Editing a minibinder against ribosomal protein uL22c

The starting design is a helical minibinder of 66 residues that rests its third and fourth helices against the target, large ribosomal subunit protein uL22c from Huperzioideae.

Target sequence: MKIGNDSNKEVKIFVKNIHMSAYKLRRVVNQIRGHSYGEAVMILEFMPYRACYPVLKLVSNAAENANHKMGLRKADLFVSEVKVDAGSFAKRLRLRAQGRNYPIHKPTCHITIILKKKSVYKEEL

Starting design: DDSVFDEFPEPLKKFRDQFKKLIDELREQGNERLIRIVLKLLKRIVAAKDKEKLEKLKERVEEEIQ

Folding the sequences together gives this model.
Amino acid sequence: MKIGNDSNKEVKIFVKNIHMSAYKLRRVVNQIRGHSYGEAVMILEFMPYRACYPVLKLVSNAAENANHKMGLRKADLFVSEVKVDAGSFAKRLRLRAQGRNYPIHKPTCHITIILKKKSVYKEEL
Amino acid sequence: DDSVFDEFPEPLKKFRDQFKKLIDELREQGNERLIRIVLKLLKRIVAAKDKEKLEKLKERVEEEIQ
């Protein structure tokens, strides 16, 4: 249908059920949105938040997929989109309910990461 | 912008000089976005006096220059 995006190949990684609040992950991903892969890795590696490690791992995996599957150099990639969605809560069926209920509601969330190839076209001379 | 270099304590003074050189190289490349990122990270790492992270950041910046 739309043809103009073949040169804008992208790698999308979606991961569900990360056991961390969406707030903590959003704090981290907001720092890397729009940055090149090298910049994002540098930011994630040196930020002092626990949420940085899962994000760094996902960004690295996405870059490796782009390199292996599409031949894109990691240096040419940038973080086009990163978003965090709150995961589904489960009002779970309790298998046992014995006078002491343990309402264990651990926050979960989902991360979507899209890497795209940078466009570095300059005006022709 | 370069005010972080005034905040280096004496045990980290050689890192200060090394990072000044790296920032100058990034300026020669015109990579102002990376300069802002590095300075922001330096401010945090120098305040924490984390020598190990300072060395790792230096290595990372050197990789980006190449």

Binder helix 3 runs from the target's G34, H35 and E39 toward its F46 and P48. Helix 4 lies over the target's M42 and F46 and forms salt bridges with its E45.

Nothing here is measured; every structure and every effect is predicted. Each variant is compared with the parent, the best design so far, and its edits carry forward only if it becomes the new parent. Residues belong to the binder unless marked as the target's.

Q: E64, on helix 4, only grazes target G38 and M42. Is the E64L variant predicted to bind more or less tightly than the parent?

A: About equally tightly. Leucine settles against both residues and I37 reaches target M42, but V61 loses touch with that methionine, so the changes may cancel.

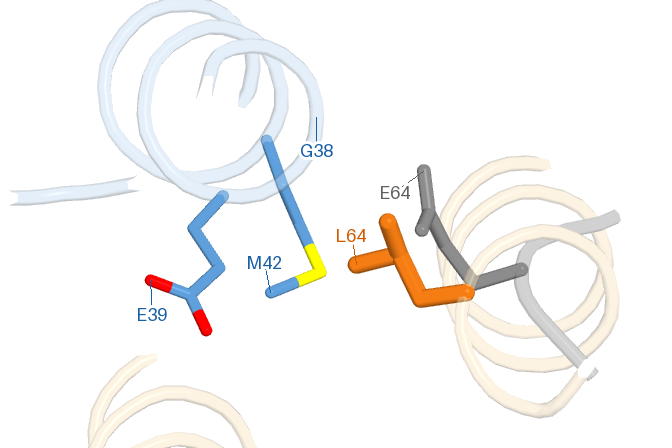
E64L beside target G38, E39 and M42, with the old side chain in gray, the new one in orange and target residues in blue. In every panel, a dashed line is a polar contact in that particular model; the text follows the consensus of the predictions, so the two can differ.

Q: R33, on helix 3, hydrogen-bonds to the target's H35 and G34 backbone and forms a salt bridge with its E39. Does R33L damage binding?

A: It does; predicted binding suffers. The variant cannot be placed reliably on the target. Leucine can supply none of those polar links, which probably help anchor this parent.

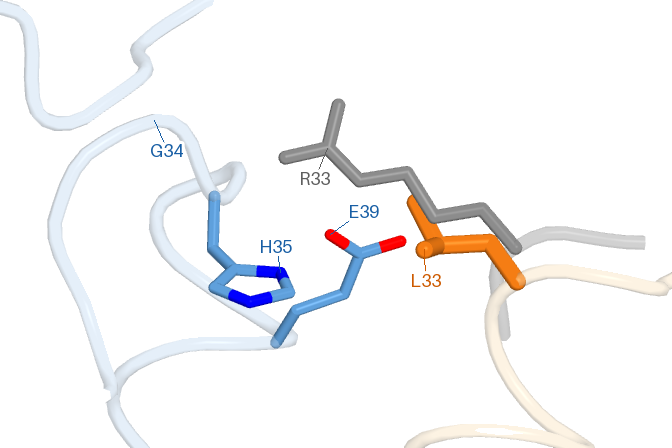
R33L with target G34, H35 and E39.

Q: L57, on helix 4, lies against target M42 and F46. What would you expect L57F to do to binding strength?

A: Probably strengthen it, and this variant becomes the parent. Phenylalanine keeps the same partners, while E64 gains contact with target M42 and V61 loses it. A broad ring plausibly suits this methionine and aromatic surface.

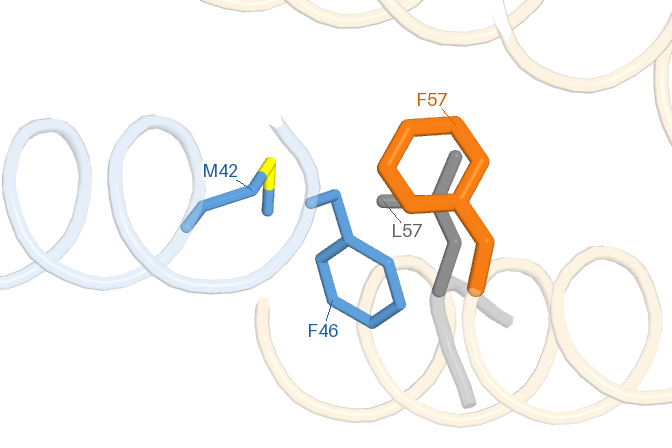
L57F with target M42 and F46.

Q: On helix 3, I37 touches target H35, E39 and I43, and K40 hydrogen-bonds to target Q31. What is the expected effect of I37S with K40M?

A: They are expected to enhance binding, and both carry forward. Serine hydrogen-bonds to target H35 and still touches I43, while methionine rests against target Q31. N31 gains a hydrogen bond to target E39, R33 loses its salt bridge, and L34 and L41 leave target M42. A small polar residue may fit better beside the histidine, though neither edit is tested alone.

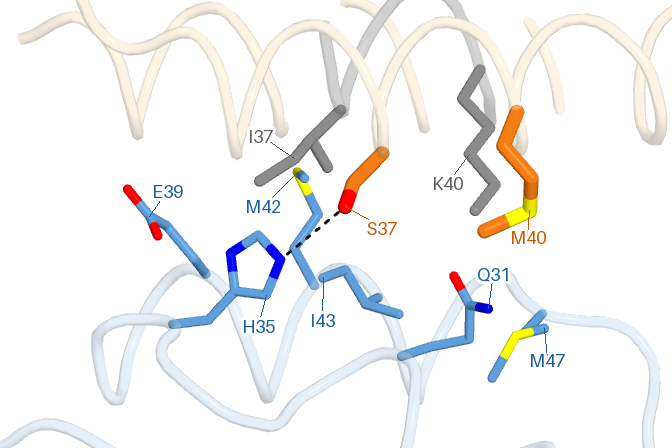
I37S and K40M with target Q31, H35, E39 and I43.

Q: P11 and E28, on helix 2, have no lasting target contact, and R33 now leans on target G34 and H35. Does a variant with P11E, E28R and R33K bind more or less tightly?

A: About equally, by prediction. Lysine keeps those contacts and hydrogen-bonds to the backbone of the target's own R33, while the helix 2 positions stay out of the interface. One long, positive side chain seems to stand in for another.

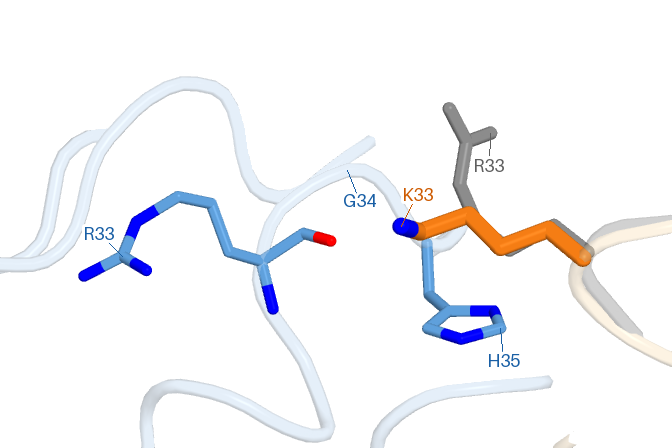
Binder edit R33K with target R33, G34 and H35.

Q: R33 touches target G34 and H35. F57 and its helix 4 neighbor R60 cover target M42 and F46, with R60 also hydrogen-bonding to the target's G38 backbone. Do R33N, F57L and R60F together harm binding?

A: They do; predicted binding suffers badly, and no dependable binding position emerges. Losing the hydrogen bond from R60 may contribute, but the edits cannot be separated.

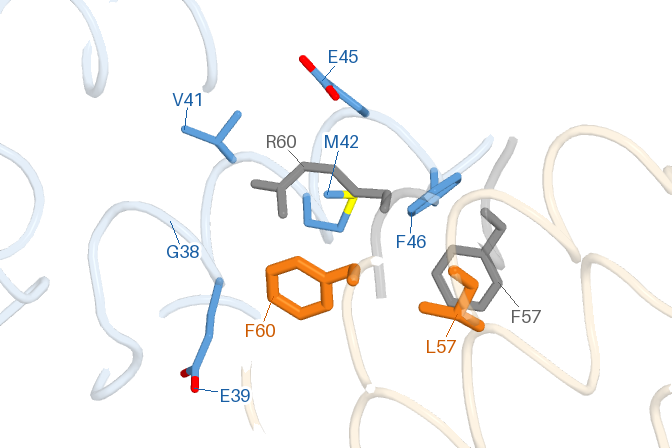
R60F and F57L with target G38, M42, E45 and F46.

Q: L34, on helix 3, sits against target E39. What should L34F do to binding strength?

A: Probably weaken it greatly. The ring reaches target H35 and M42 as well as E39, and R60 gains a salt bridge to target E45, while R33 slips off target G34. The contacts do not explain so large a drop, though the ring may crowd this spot.

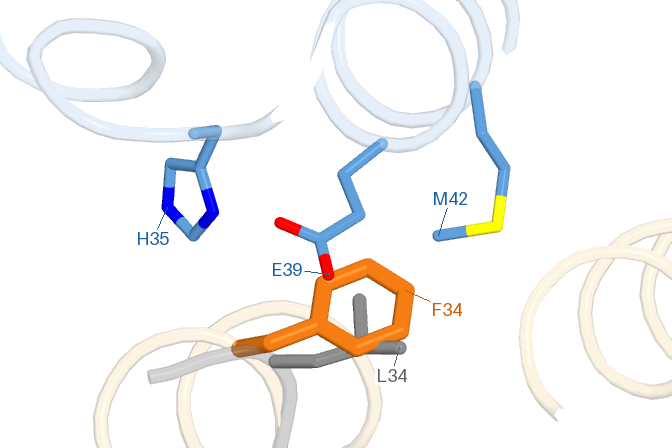
L34F with target H35, E39 and M42.

Q: In the present parent, R33 lies along target G34 and H35. What effect is expected from R33L here?

A: It is expected to enhance binding, and the variant becomes the parent. Leucine keeps both contacts, and M40 gains target M47. This same edit hurt when arginine held a salt bridge and hydrogen bonds. With those already gone, a nonpolar side chain probably does the remaining packing job better.

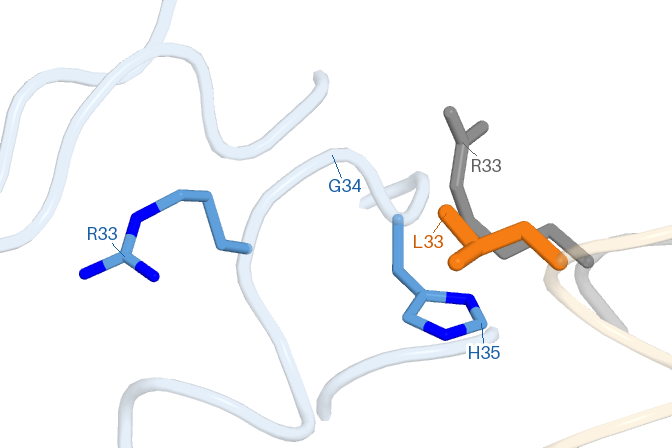
Binder edit R33L with target R33, G34 and H35.

Q: N31, in a loop, hydrogen-bonds to target E39. E64 touches target G38 and E39, putting like charges close together. With N31Y and E64L, is binding tighter or looser?

A: It is predicted to be about the same. Tyrosine only brushes target E39, while leucine removes the like-charge pairing and adds target M42. R60 trades its backbone hydrogen bond for a salt bridge to target E45. Gains and losses may balance.

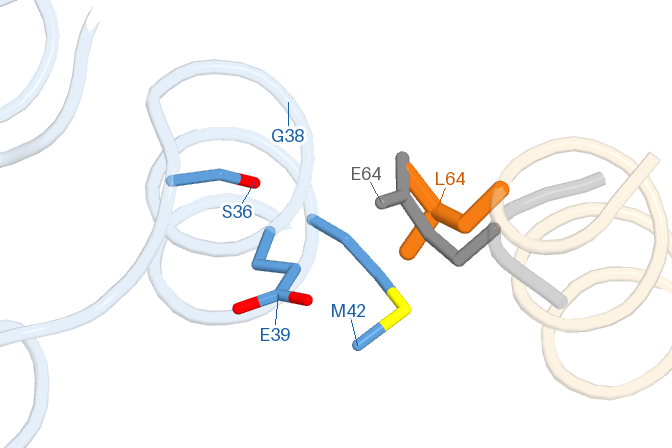
E64L with target S36, G38, E39 and M42.

Q: V61, on helix 4, is only just within reach of target M42. Does V61I damage binding?

A: It doesn't; predicted binding is stable, and the parent stays. The larger isoleucine makes fuller contact with the methionine, which apparently adds little where F57 and R60 already cover it.

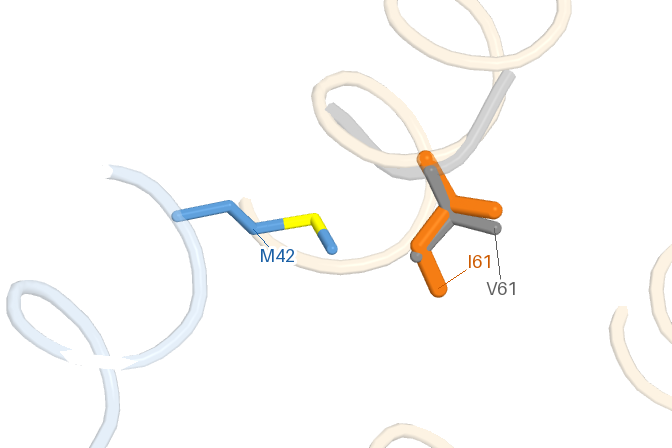
V61I with target M42.

Q: On helix 3, L41 nestles among target I43, F46 and M47, while R44 lies against target P48 and Y49 and hydrogen-bonds to the tyrosine. What would you expect from L41D with R44F?

A: Probably much weaker binding. The variant has no trustworthy placement on the target. A likely cause is the charged aspartate, which would have to shed water to enter a hydrophobic patch, although this pair does not isolate it.

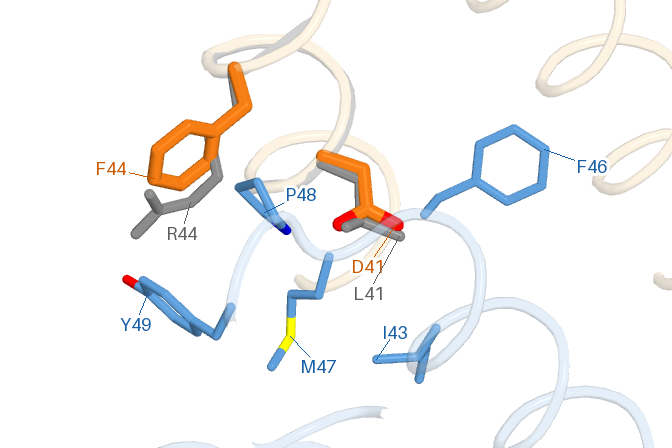
R44F and L41D laid onto the parent's pose, with target I43, F46, M47, P48 and Y49.

Q: L41 occupies that same patch, and K56, on helix 4, touches target F46. What is the expected effect of L41W with K56F?

A: They are expected to diminish binding sharply, and how the variant would sit is uncertain. Tryptophan may be too bulky for the space leucine fills, though the new ring at 56 could also interfere.

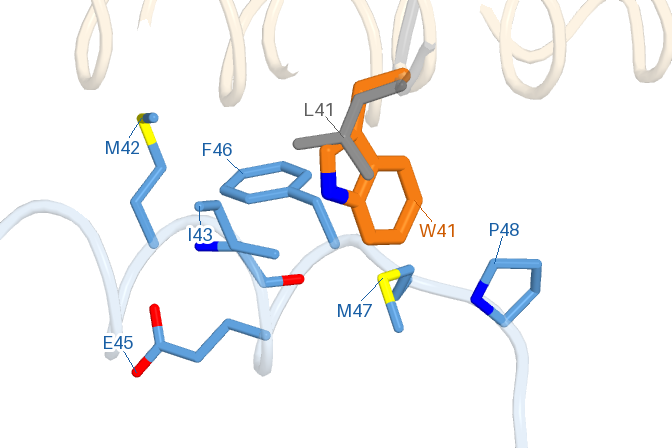
L41W laid onto the parent's pose, with target M42, I43, F46 and M47.

Q: L33 meets target G34 and H35, and F57 meets target M42 and F46. Does a variant with L33V and F57L hold the target more or less tightly?

A: Far less tightly, by prediction, with no reliable bound arrangement. Both edits shrink a contacting side chain, and valine is also less suited to helices than leucine. The two helices may lose their grip together.

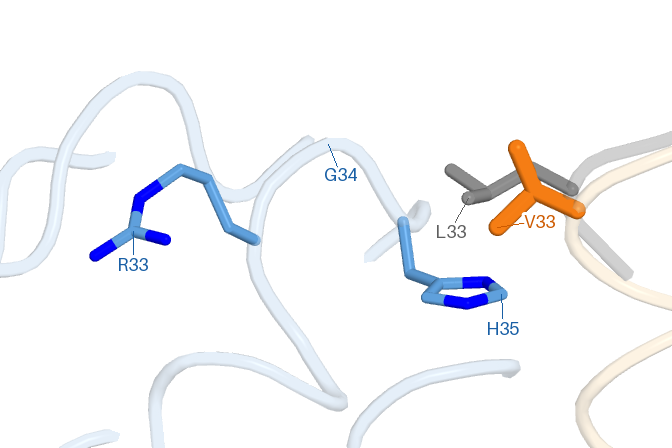
L33V laid onto the parent's pose, with target R33, G34 and H35.

Q: K14 and Q18, on helix 2, make no sustained target contact, while R44 touches target P48 and hydrogen-bonds to target Y49. Do K14G, Q18D and R44F damage binding?

A: They don't; predicted binding improves, and all three pass into the new parent. Phenylalanine gives up the hydrogen bond but lies against target P48 and Y49, whose rings are natural partners for an aromatic side chain. As the only edit touching the target, R44F is a plausible cause, but indirect effects from helix 2 cannot be excluded.

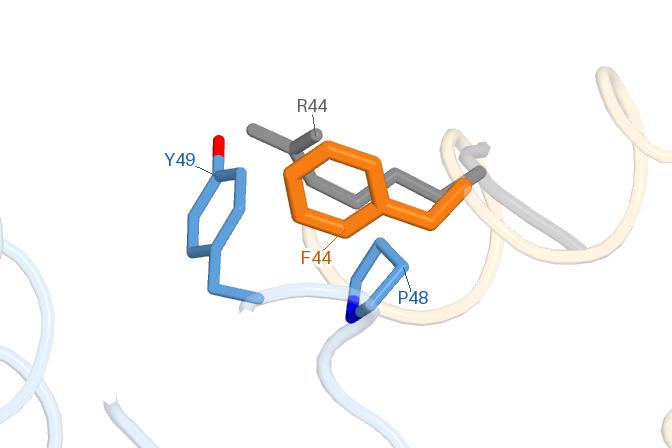
R44F with target P48 and Y49.

Q: S37 hydrogen-bonds to target H35 and touches target I43. What is S37L likely to do to binding strength?

A: Probably weaken it a great deal. Leucine touches both residues but cannot make the hydrogen bond, and L33 loses target G34. A new salt bridge from R60 to target E45 does not make up for it. The position seems to favor something small and polar.

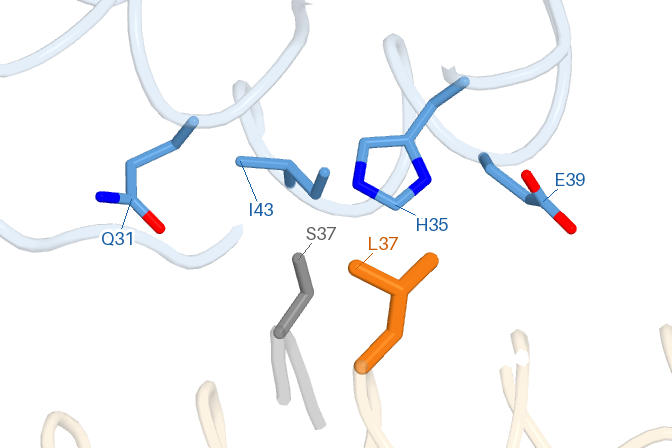
S37L with target Q31, H35, E39 and I43.

Q: L34 contacts target H35 and E39, S37 hydrogen-bonds to that histidine, and E64 sits by target G38 and E39. What effect is expected from L34K, S37Q and E64L?

A: They are expected to diminish binding greatly. Lysine forms a salt bridge with target E39, glutamine hydrogen-bonds to target Q31 instead of H35, and leucine reaches target M42. Meanwhile N31 loses its hydrogen bond, L33 leaves target G34 and F44 leaves target Y49. Longer side chains at 34 and 37 may unseat helix 3.

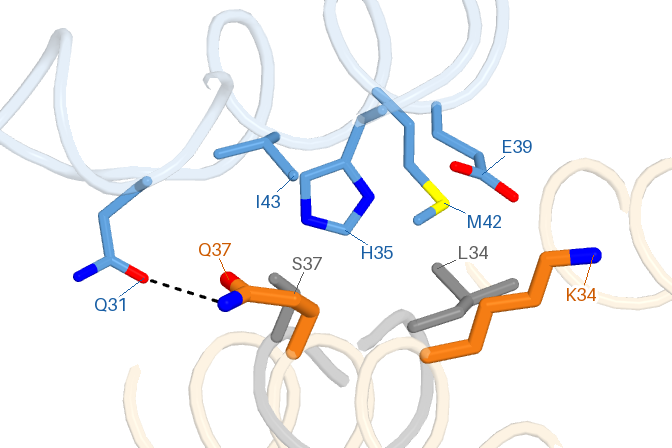
S37Q and L34K with target Q31, H35, E39 and I43.

Q: F57 rests on target M42 and F46, and E64 on target G38 and E39. Do F57L and E64L make binding tighter or looser?

A: Neither; the prediction is about level. L57 keeps both partners, L64 and V61 gain target M42, S37 adds a hydrogen bond to target Q31, and R60 switches from the target's G38 backbone to its E45. These changes may offset the lost ring, and they suggest that F57L alone need not explain the earlier steep drops.

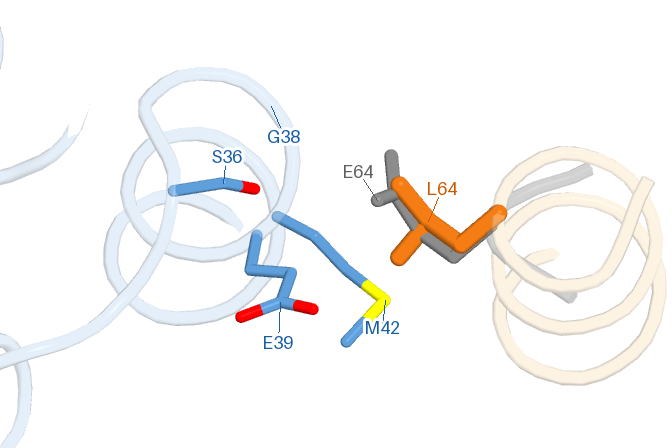
E64L with target S36, G38, E39 and M42.

Q: L41 touches target I43, F46 and M47, while R60 lies across target M42 and F46 and hydrogen-bonds to the target's G38 backbone. Does L41I with R60W hurt binding?

A: It does; predicted binding suffers severely. Isoleucine no longer reaches target M47. Tryptophan spreads over target V41, M42, E45 and F46 but lacks the backbone hydrogen bond. Either loss could be responsible.

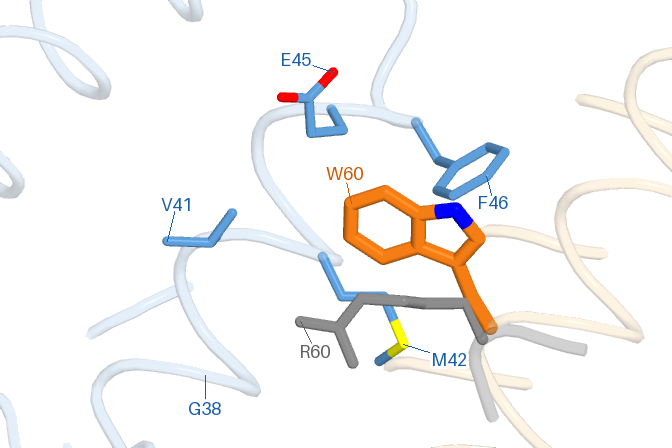
R60W with target G38, V41, M42, E45 and F46.

The best design overall carries K14G, Q18D, R33L, I37S, K40M, R44F and L57F. It is predicted to bind far better than the starting design, and its interface is modelled with confidence.

Final design: DDSVFDEFPEPLKGFRDDFKKLIDELREQGNELLIRSVLMLLKFIVAAKDKEKLEKFKERVEEEIQ

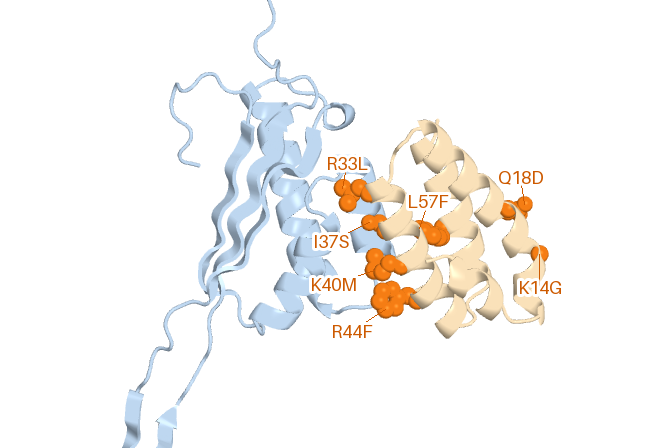
The final complex, with the target in pale blue, the binder in pale orange and side chains that differ from the start as orange spheres.

So what does this target want? The predictions favor well-fitted nonpolar cover for its surface from M42 to Y49. That means leucine at binder position 41 against target I43, F46 and M47, and phenylalanine at 57 against target M42 and F46. Phenylalanine at 44 and methionine at 40 extend the cover, though each arrives alongside other edits. Arginine at 60 seems worth keeping, since it combines packing with a polar link.

Around the target's G34, H35 and E39, the predictions favor a small hydrogen-bonding serine at 37 and leucine at 34. Leucine at 33 is favored only in the later setting, where arginine has lost its polar links and N31 bonds to target E39.

They argue against extra bulk at 34 or 37 and, less directly because the edits come in groups, against charge or a changed shape at 41, aromatic rings at 60, and valine or asparagine at 33. Extra nonpolar contact from 61 or 64 brings no clear predicted gain, so the fit of a side chain appears to matter more than how much of the target it touches.